The target is a DJ-1/PfpI family protein from an Alphaproteobacteria bacterium.

Target sequence: MNPTPQIALLAASGVSEHEMTAIQRALAAAKLRAHVVSPENGLIHSWGDGTWGHCYPADAKLETSLGSDYDMLILPGGERHVQKLLKNPHTRRFVSAFFTTGKPLAVFAEGAEILKTNELSGDNALILSYEDADALMAAADQMIAHIAANAPAAMAQAA

Starting minibinder sequence: SLEEKYKKFLEFKEIFRKKYGEEAYKYVQFGGEEFPERGFRAVLRLVENGLEEVPNEYSDEPPFIAERIFLREFKEYLKQ

Backbone model:
């Protein structure tokens, strides 16, 4: 059994480049890794500063992924990514599983639209907004604290 | 071997950079700062499974054009 929490990061092309950078930096500093789940075939392109940014590999296909296999969800923003996810019927299925199981989510900026549109809410969802790069880094640190408060190490009974 | 293919991937990235320029190269750096080898493995999986054409609503935008060219030409480079 792997005691490390299994973290899903749901992303499509158009995901915020700045958020991906901040999230990945914070996860790395905490010695955590997120499994990138995407509706796309293995490569996604981020969006930042009004243009396409860096390409990120996806680890799993959304249509064949189960939210119940993960301990936590990270849901970044980015307008194009949100619109793409909202058009995909598997998005509701995947995300709602975290509310059905009561597992934690960290939701950045426009990612909250996915919860609102699908009428999902709960105390397990940490909604993060920010006004600038320093605030975004602080939001990513809040995400880490949220993981630590609900981490499998604290719930290591599943091992 | 996987190591040999990774070496060819790195070689081809420089060939691509020289041929298509820095703007196109920006879009094909594949895999964030944390695990550059994840980008290589994703690319390799796509080309070995015949998935180098990625249809979507963005297919005519620069990063997806650059990605498609890279995947197609890298697939051919691997045959050498």
């Amino acid at each position: 059994m792997n005691p490390t929490p299994q973290i899903a990061l749901l992303a499509a092309s158009g995901v915020s480049e700045h958020e991906m950078t901040a999230i990945q930096r914070a996860l790395a500093a905490a010695k955590l890794r997120a499994h990138v789940v995407s509706p796309e075939n293995g490569l996604i392109h981020s969006w930042g500063d009004g243009t396409w940014g860096h390409c990120y590999p996806a680890d799993a296909k959304l249509e064949t992924s189960l939210g119940s296999d993960y301990d936590m969800l990270i849901l970044p923003g980015g307008e194009r990514h949100v619109q793409k996810l909202l058009k995909n019927p598997h998005t509701r299925r995947f995300v709602s599983a975290f509310f059905t199981t009561g597992k934690p989510l960290a939701v950045f900026a426009e990612g909250a639209e996915i919860l609102k549109t699908n009428e999902l809410s709960g105390d397990n969802a940490l909604i993060l907004s920010y006004e600038d790069a320093d605030a975004l880094m602080a939001a990513a640190d809040q995400m880490i604290a949220h993981i630590a408060a609900n981490a499998p190490a604290a719930m290591a009974q599943a091992a | 071997s996987l190591e040999e293919k990774y070496k060819k991937f790195l070689e081809f990235k420089e060939i691509f950079r020289k041929k298509y320029g820095e703007e196109a190269y920006k879009y094909v750096q594949f895999g964030g700062e944390e695990f550059p080898e994840r980008g290589f493995r994703a690319v390799l999986r796509l080309v070995e499974n015949g998935l180098e054409e990625v249809p979507n609503e963005y297919s005519d935008e620069p990063p997806f054009i650059a990605e498609r060219i890279f995947l197609r030409e890298f697939k051919e480079y691997l045959k050498q």

All structures and binding effects described here are computed predictions, not laboratory measurements.

The first candidate carries E67Q, and the predicted call is better than the reference, meaning the best design so far, here the starting one. Like the glutamate it replaces, binder Gln67 lies against target Leu43 and hydrogen-bonds to target His45. A neutral amide may be easier to bury beside a leucine than a charged carboxylate. Elsewhere, binder Phe35 gains contact with target Gln24, and binder Arg38 with target Arg33 and Pro57. This candidate becomes the reference.

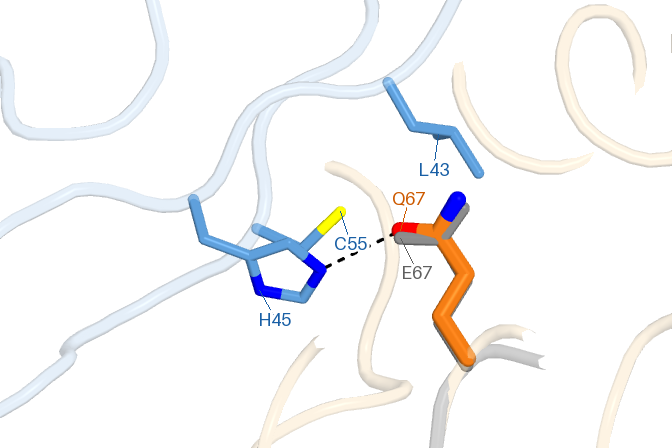
Close-up of E67Q with target Leu43, His45 and Cys55, showing the old side chain in gray, the new one in orange and target residues in blue. Throughout, dashed lines are the polar contacts of just the one model drawn; a bond that most other predictions lack is treated as absent in the text.

Predicted affinity after G39V/A42N stands far below that of the reference. In the binder's third helix, Gly39 grazes target Pro57 and Ala42 rests on target Leu43. The candidate has no reliable modelled pose. Larger side chains may not fit where this helix approaches the target, though either substitution could be responsible.

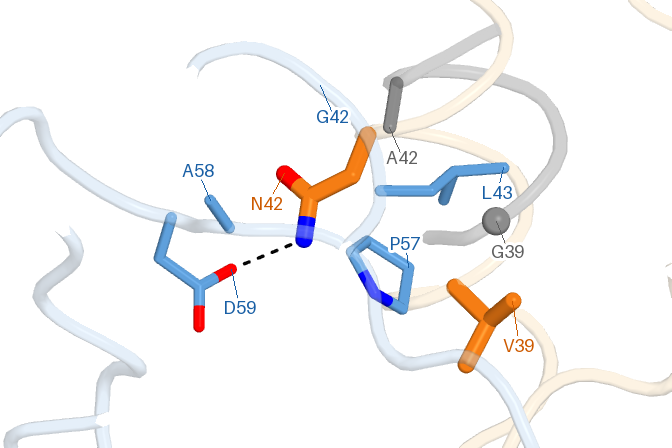
Close-up of G39V/A42N with target Gly42, Leu43, Pro57, Ala58 and Asp59.

Carrying F35I/A42R/E57R/F64S, the binder is expected to attach much less firmly, and its placement becomes uncertain. In the reference, binder Phe35 touches target Gln24, Ala42 touches target Leu43, Glu57 pairs with target Lys84, and Phe64 covers target Ser13, His45 and Trp52. Removing aromatic rings, enlarging the alanine and reversing a paired charge could all cost something, and their effects cannot be separated.

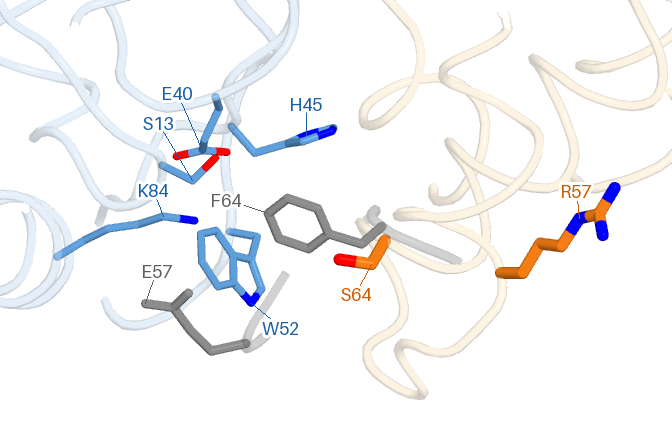
Close-up of F64S and E57R with target Ser13, Glu40, His45, Trp52 and Lys84, the candidate laid onto the earlier design's pose.

The binder bearing Y27Q/G31V is predicted to stick less well than the reference. Tyr27, in its second helix, lies against target Trp52, whereas glutamine only brushes target His45 and Cys55. In the binder's following loop, Val31 keeps the glycine's backbone hydrogen bond to target Cys55 and adds contact with target His54 and Tyr56. Lost aromatic packing is a plausible cause, but neither substitution is tested alone.

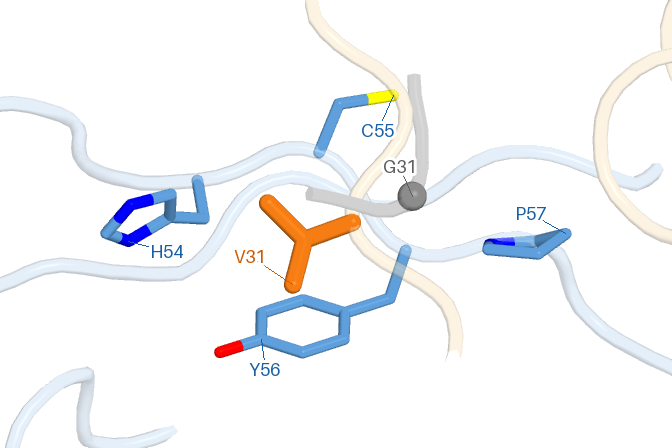
Close-up of G31V with target His54, Cys55, Tyr56 and Pro57.

For E34A/F35R/L46I/P63L, the predicted call is far worse, and no dependable pose emerges. In the reference, binder Glu34 and Phe35 sit by target Gln24, Leu46 meets target Asn41 and Leu43, and Pro63 nestles against target His45 and Trp52. The substitutions alter charge and shape across much of the binding face, so the loss cannot be assigned to any one.

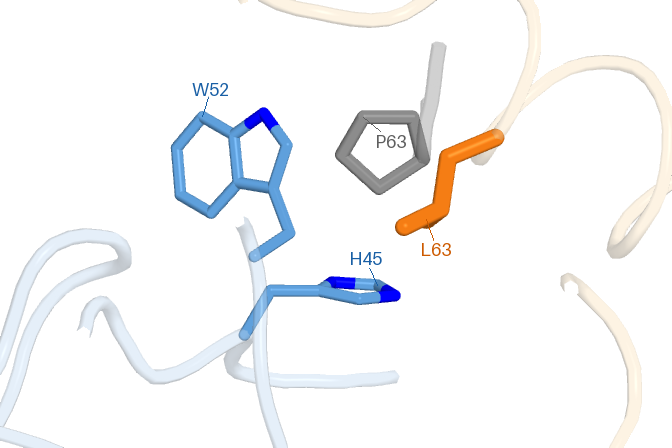
Close-up of P63L with target His45 and Trp52.

Computed affinity after F30L falls below that of the reference. The binder's loop residue Phe30 spans target Leu43 and Cys55. Leucine keeps Cys55 and picks up target Tyr56 and Pro57, but no longer reaches Leu43. Binder Phe35, Arg38 and Tyr58 also lose contacts, although binder Gln29 gains a backbone hydrogen bond to Cys55. This single substitution suggests that hydrophobicity alone is not enough here, and that the ring's reach helps seat the binder.

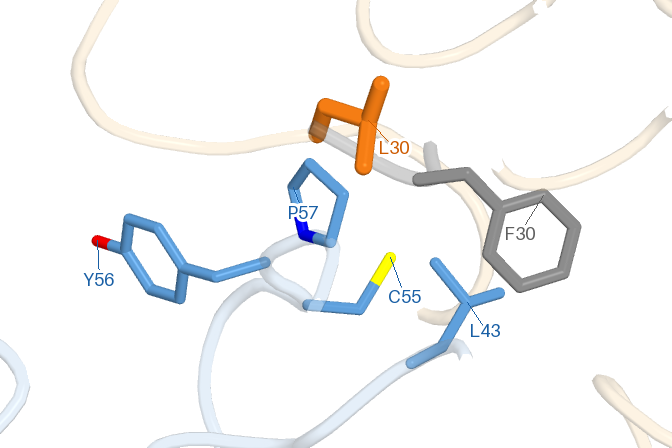
Close-up of F30L with target Leu43, Cys55, Tyr56 and Pro57.

With G31L/Q67N, the binder is modelled to attach far less firmly. Binder Leu31 touches target Tyr56 but lacks the glycine's backbone hydrogen bond to target Cys55. Binder Asn67, though shorter than glutamine, still contacts target Leu43 and bonds to His45. A bulky leucine may push the loop off the target's strand, but a cost from the shorter amide cannot be excluded.

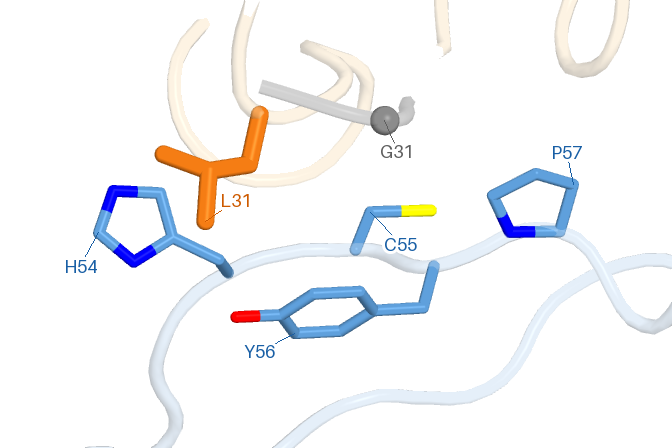
Close-up of G31L with target His54, Cys55, Tyr56 and Pro57.

The binder bearing G31P/V43I is predicted to stick better than the reference. Binder Pro31 gives up the backbone bond to target Cys55 and lies against target His54 and Tyr56. In the third helix, binder Ile43 packs against target Leu43, which valine hardly reaches. Binder Phe30 also extends its contacts to target Tyr56 and Pro57, while binder Glu57 loses its salt bridge to target Lys84. A stiffer loop and fuller hydrophobic packing could both contribute, and both substitutions enter the reference.

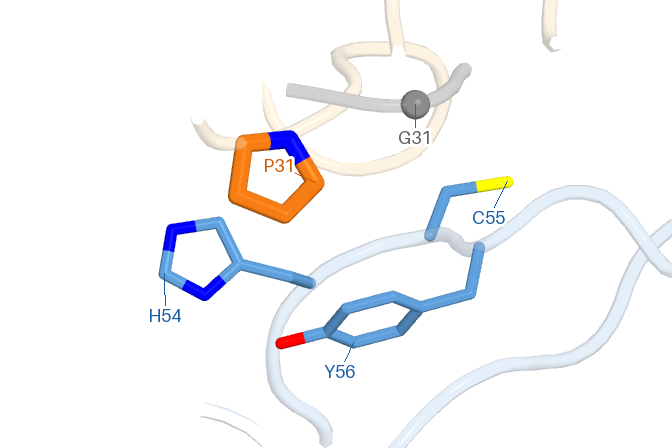
Close-up of G31P with target His54, Cys55 and Tyr56, the old binder laid onto the new pose.

For Q67E, the computed call is worse. Binder Glu67 keeps the glutamine's contacts with target Leu43 and His45 and even adds a hydrogen bond to the Leu43 backbone. However, binder Glu34 loses its salt bridge to target Arg33, and binder Phe35 loses target Tyr56. The result agrees with the first candidate: an extra hydrogen bond apparently does not repay the cost of a charge here.

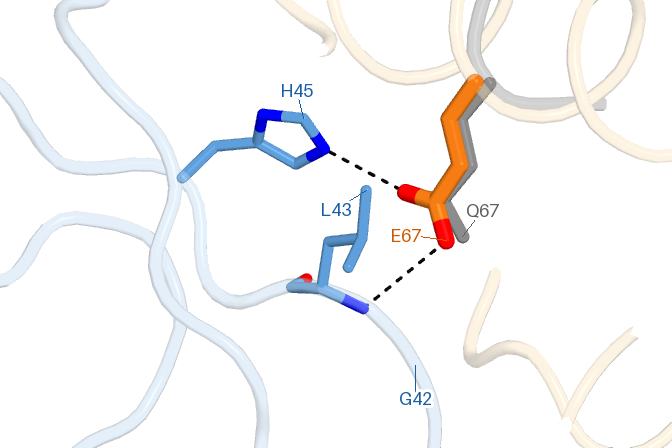
Close-up of Q67E with target Gly42, Leu43 and His45.

Predicted affinity after A42E/F64L lies far below that of the reference, and the candidate cannot be placed with confidence. Binder Ala42 sits just within reach of target Gly42, Leu43 and Pro57, a mostly nonpolar spot that probably suits a carboxylate poorly. Leucine at binder position 64 lacks the flat ring that meets target Ser13, His45 and Trp52. Either change could account for the loss.

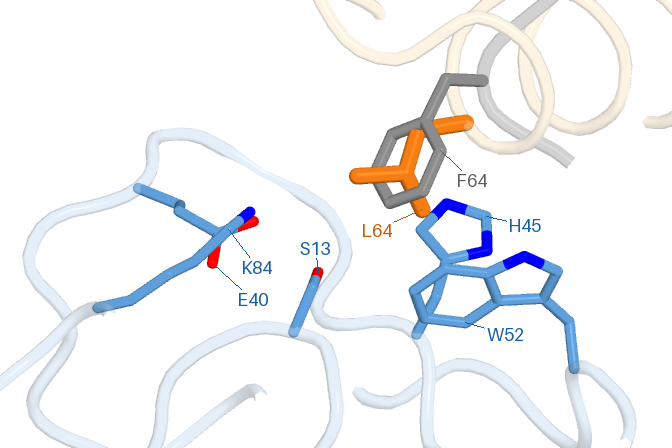
Close-up of F64L with target Ser13, Glu40, His45, Trp52 and Lys84.

Carrying Y58N, the binder is expected to attach less firmly. Its loop residue Tyr58 lies against target Ser13, Trp52 and Arg80, and asparagine trades all of that for a hydrogen bond to target Lys84. A small polar group seems a poor replacement for a broad ring beside tryptophan and arginine.

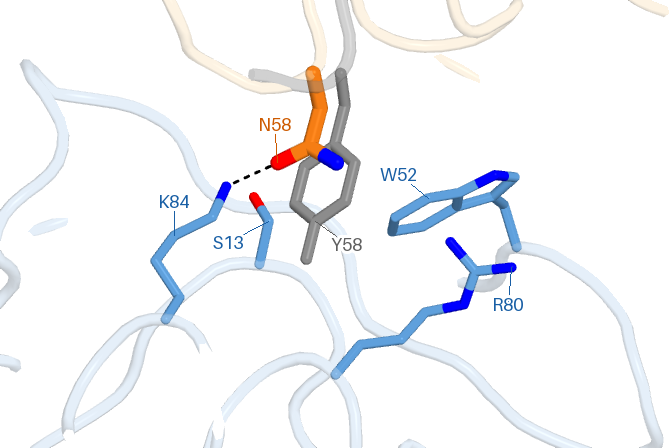
Close-up of Y58N with target Ser13, Trp52, Arg80 and Lys84.

The binder bearing F30I/Y58W is predicted to stick far worse than the reference. Binder Ile30 retains only target Pro57, losing Leu43, Cys55 and Tyr56, and nearby binder Phe35 also sheds its packing. Binder Trp58 keeps the tyrosine's partners and adds target Lys84. The contacts point to position 30, in line with F30L, although tryptophan may carry its own cost.

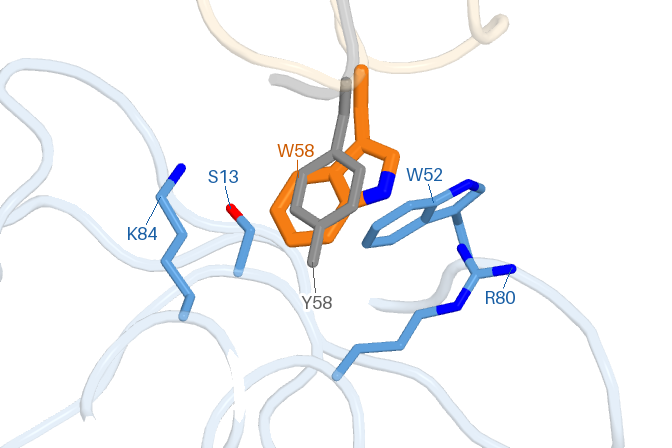
Close-up of Y58W with target Ser13, Trp52, Arg80 and Lys84.

For R38M/V54Q, the predicted call is far worse. Despite lying near the like charge of target Arg33, binder Arg38 forms a salt bridge with target Asp59, bonds to the backbone of target Ala34 and rests on target Pro57. Methionine keeps only contact with Arg33. Binder Gln54 gains a backbone hydrogen bond from its contact with target Asn41, which valine merely skims. Losing the arginine's polar network is the likelier explanation, though it is not isolated.

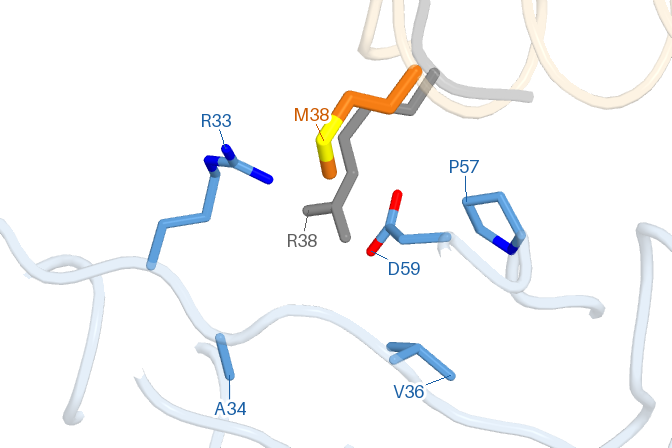
Close-up of R38M with target Arg33, Ala34, Val36, Pro57 and Asp59.

Computed affinity after P36L/L51E/P55K/Q67E stands above that of the reference. Binder positions 36 and 55 have no lasting target contact before or after, and Glu51 just begins to reach target Asn41. Binder Glu67 again bonds to the target Leu43 backbone. Since Q67E alone is unfavorable, the gain probably comes from among the other substitutions, but the contacts do not explain it. Replacing prolines might ease the binder's own fold. All four substitutions enter the reference.

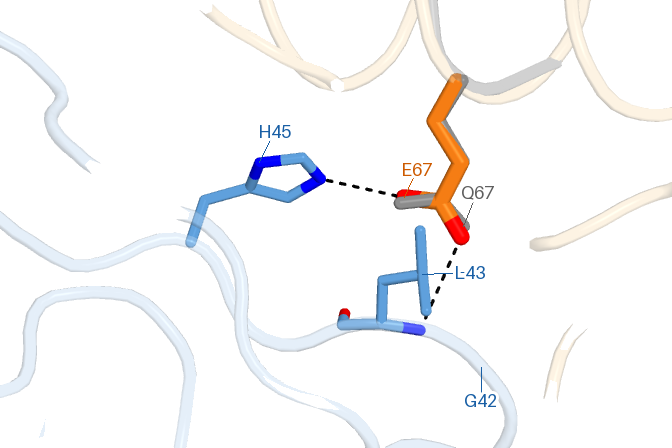
Close-up of Q67E with target Gly42, Leu43 and His45.

With P31G/N56S, the binder is modelled to attach about as firmly as the reference, which stays in place. Binder Gly31 recovers the backbone bond to target Cys55 and gives up proline's packing on target His54 and Tyr56. Binder Ser56 grazes target Lys84, where asparagine also grazes target Glu40. Unless the substitutions offset each other, glycine and proline appear to be comparable ways of meeting this strand.

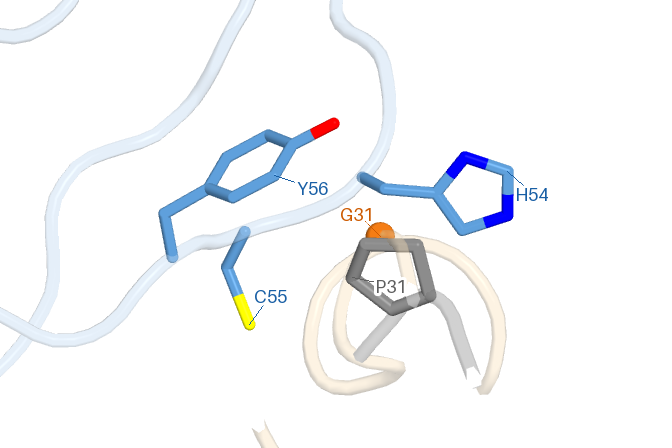
Close-up of P31G with target His54, Cys55 and Tyr56.

The binder bearing Y58L is predicted to stick far worse than the reference, with no trustworthy pose. Leucine is hydrophobic but offers neither the flat face nor the hydroxyl that binder Tyr58 brings to target Ser13, Trp52 and Arg80. Taken with Y58N, this suggests that the site depends on the tyrosine's particular shape and chemistry.

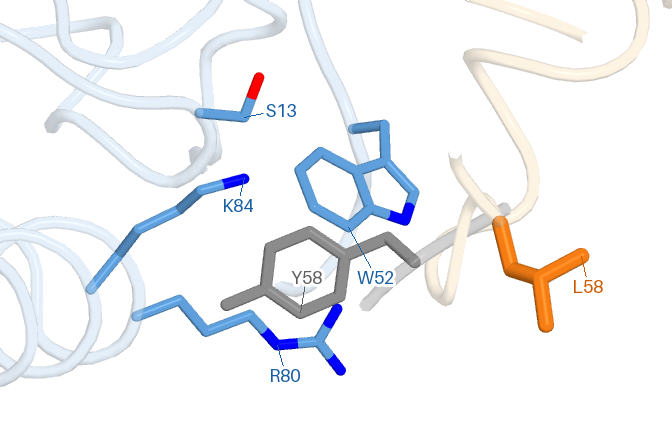
Close-up of Y58L with target Ser13, Trp52, Arg80 and Lys84, the candidate laid onto the earlier design's pose.

For N56S/E67Q, the computed call is better. Binder Ser56 again only skims target Lys84. Binder Gln67 drops the bond to the target Leu43 backbone while keeping its packing there and its bond to target His45, and binder Leu46 regains contact with Leu43. The single substitutions at position 67 make glutamine the probable source of the gain, though serine may contribute. The candidate becomes the reference.

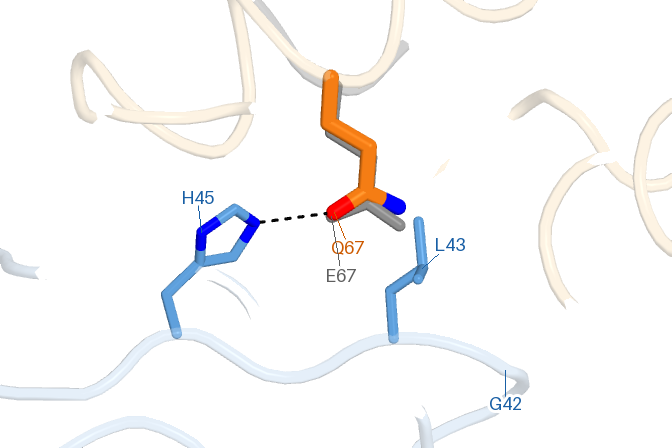
Close-up of E67Q with target Gly42, Leu43 and His45.

Predicted affinity after V28L/F35L is about level with that of the reference, which is retained. Binder position 28 stays at the margin of target Cys55, and binder Leu35 touches target Gln24, Tyr56 and Pro57 just as phenylalanine does. Position 35 therefore seems to accept a hydrophobic side chain without a ring.

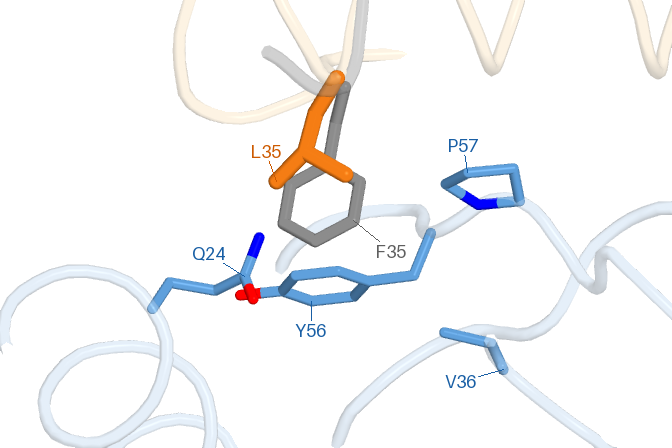
Close-up of F35L with target Gln24, Val36, Tyr56 and Pro57.

Carrying E34R/F35K, the binder is expected to attach much less firmly. Binder Glu34's salt bridge to target Arg33 disappears, as does Phe35's packing on target Gln24, Tyr56 and Pro57, and neither new residue holds any contact. Binder Gln29 also loses its backbone bond to target Cys55. Repulsion from Arg33 and the loss of a hydrophobic side chain may together drive this end of the helix away.

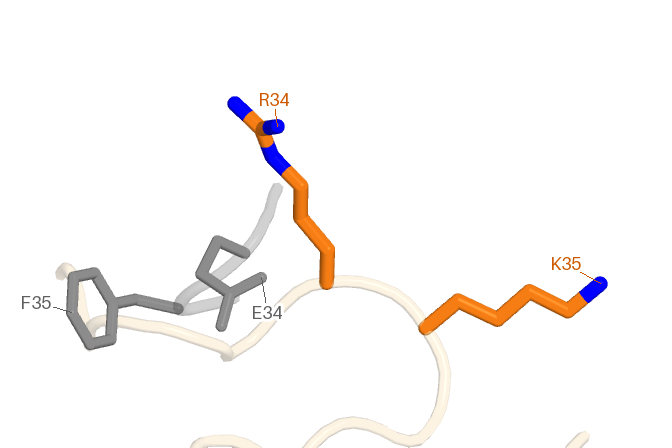
Close-up of E34R/F35K, the old binder laid onto the new pose, with no target residue drawn.

The best design overall is the N56S/E67Q candidate, which differs from the start by G31P/P36L/V43I/L51E/P55K/N56S/E67Q. It is predicted to bind far better than the starting design, and its interface is modelled with confidence.

Final sequence: SLEEKYKKFLEFKEIFRKKYGEEAYKYVQFPGEEFLERGFRAILRLVENGEEEVKSEYSDEPPFIAQRIFLREFKEYLKQ

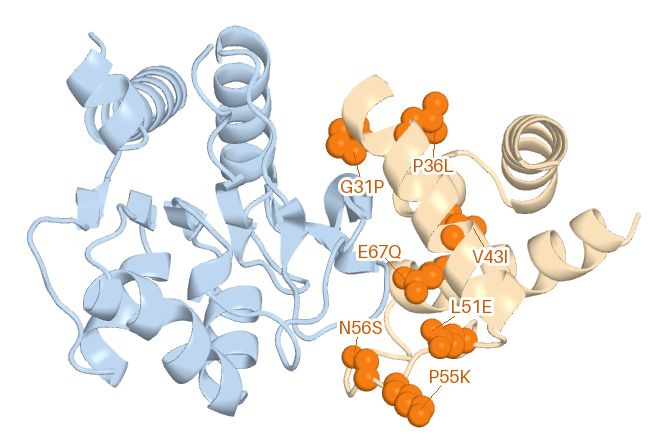
The whole final complex, with the target pale blue, the binder pale orange and side chains that differ from the start as orange spheres.

The predictions favor a binder that covers target Leu43 and the strand from His54 to Pro57 with well-fitted nonpolar side chains: phenylalanine at binder position 30, proline or glycine at 31, phenylalanine or leucine at 35, and Ile43 and Leu46 alongside. Around target His45 and Trp52, the favored binder keeps Tyr27, Pro63 and Phe64, with neutral glutamine at 67. Binder Tyr58 is preferred to asparagine or leucine, even though it shows no steady contact in the final model. Complementary charges complete the modelled interface, pairing binder Glu34 with target Arg33, binder Arg38 with target Asp59, and binder Glu61 with target Arg80.

The predictions most directly disfavor leucine at binder position 30, asparagine or leucine at 58, and glutamate at 67. On evidence from combined substitutions only, they also argue against enlarging binder Gly39 or Ala42, removing Arg38 or the ring of Phe64, and placing positive charges at 34 and 35, near target Arg33.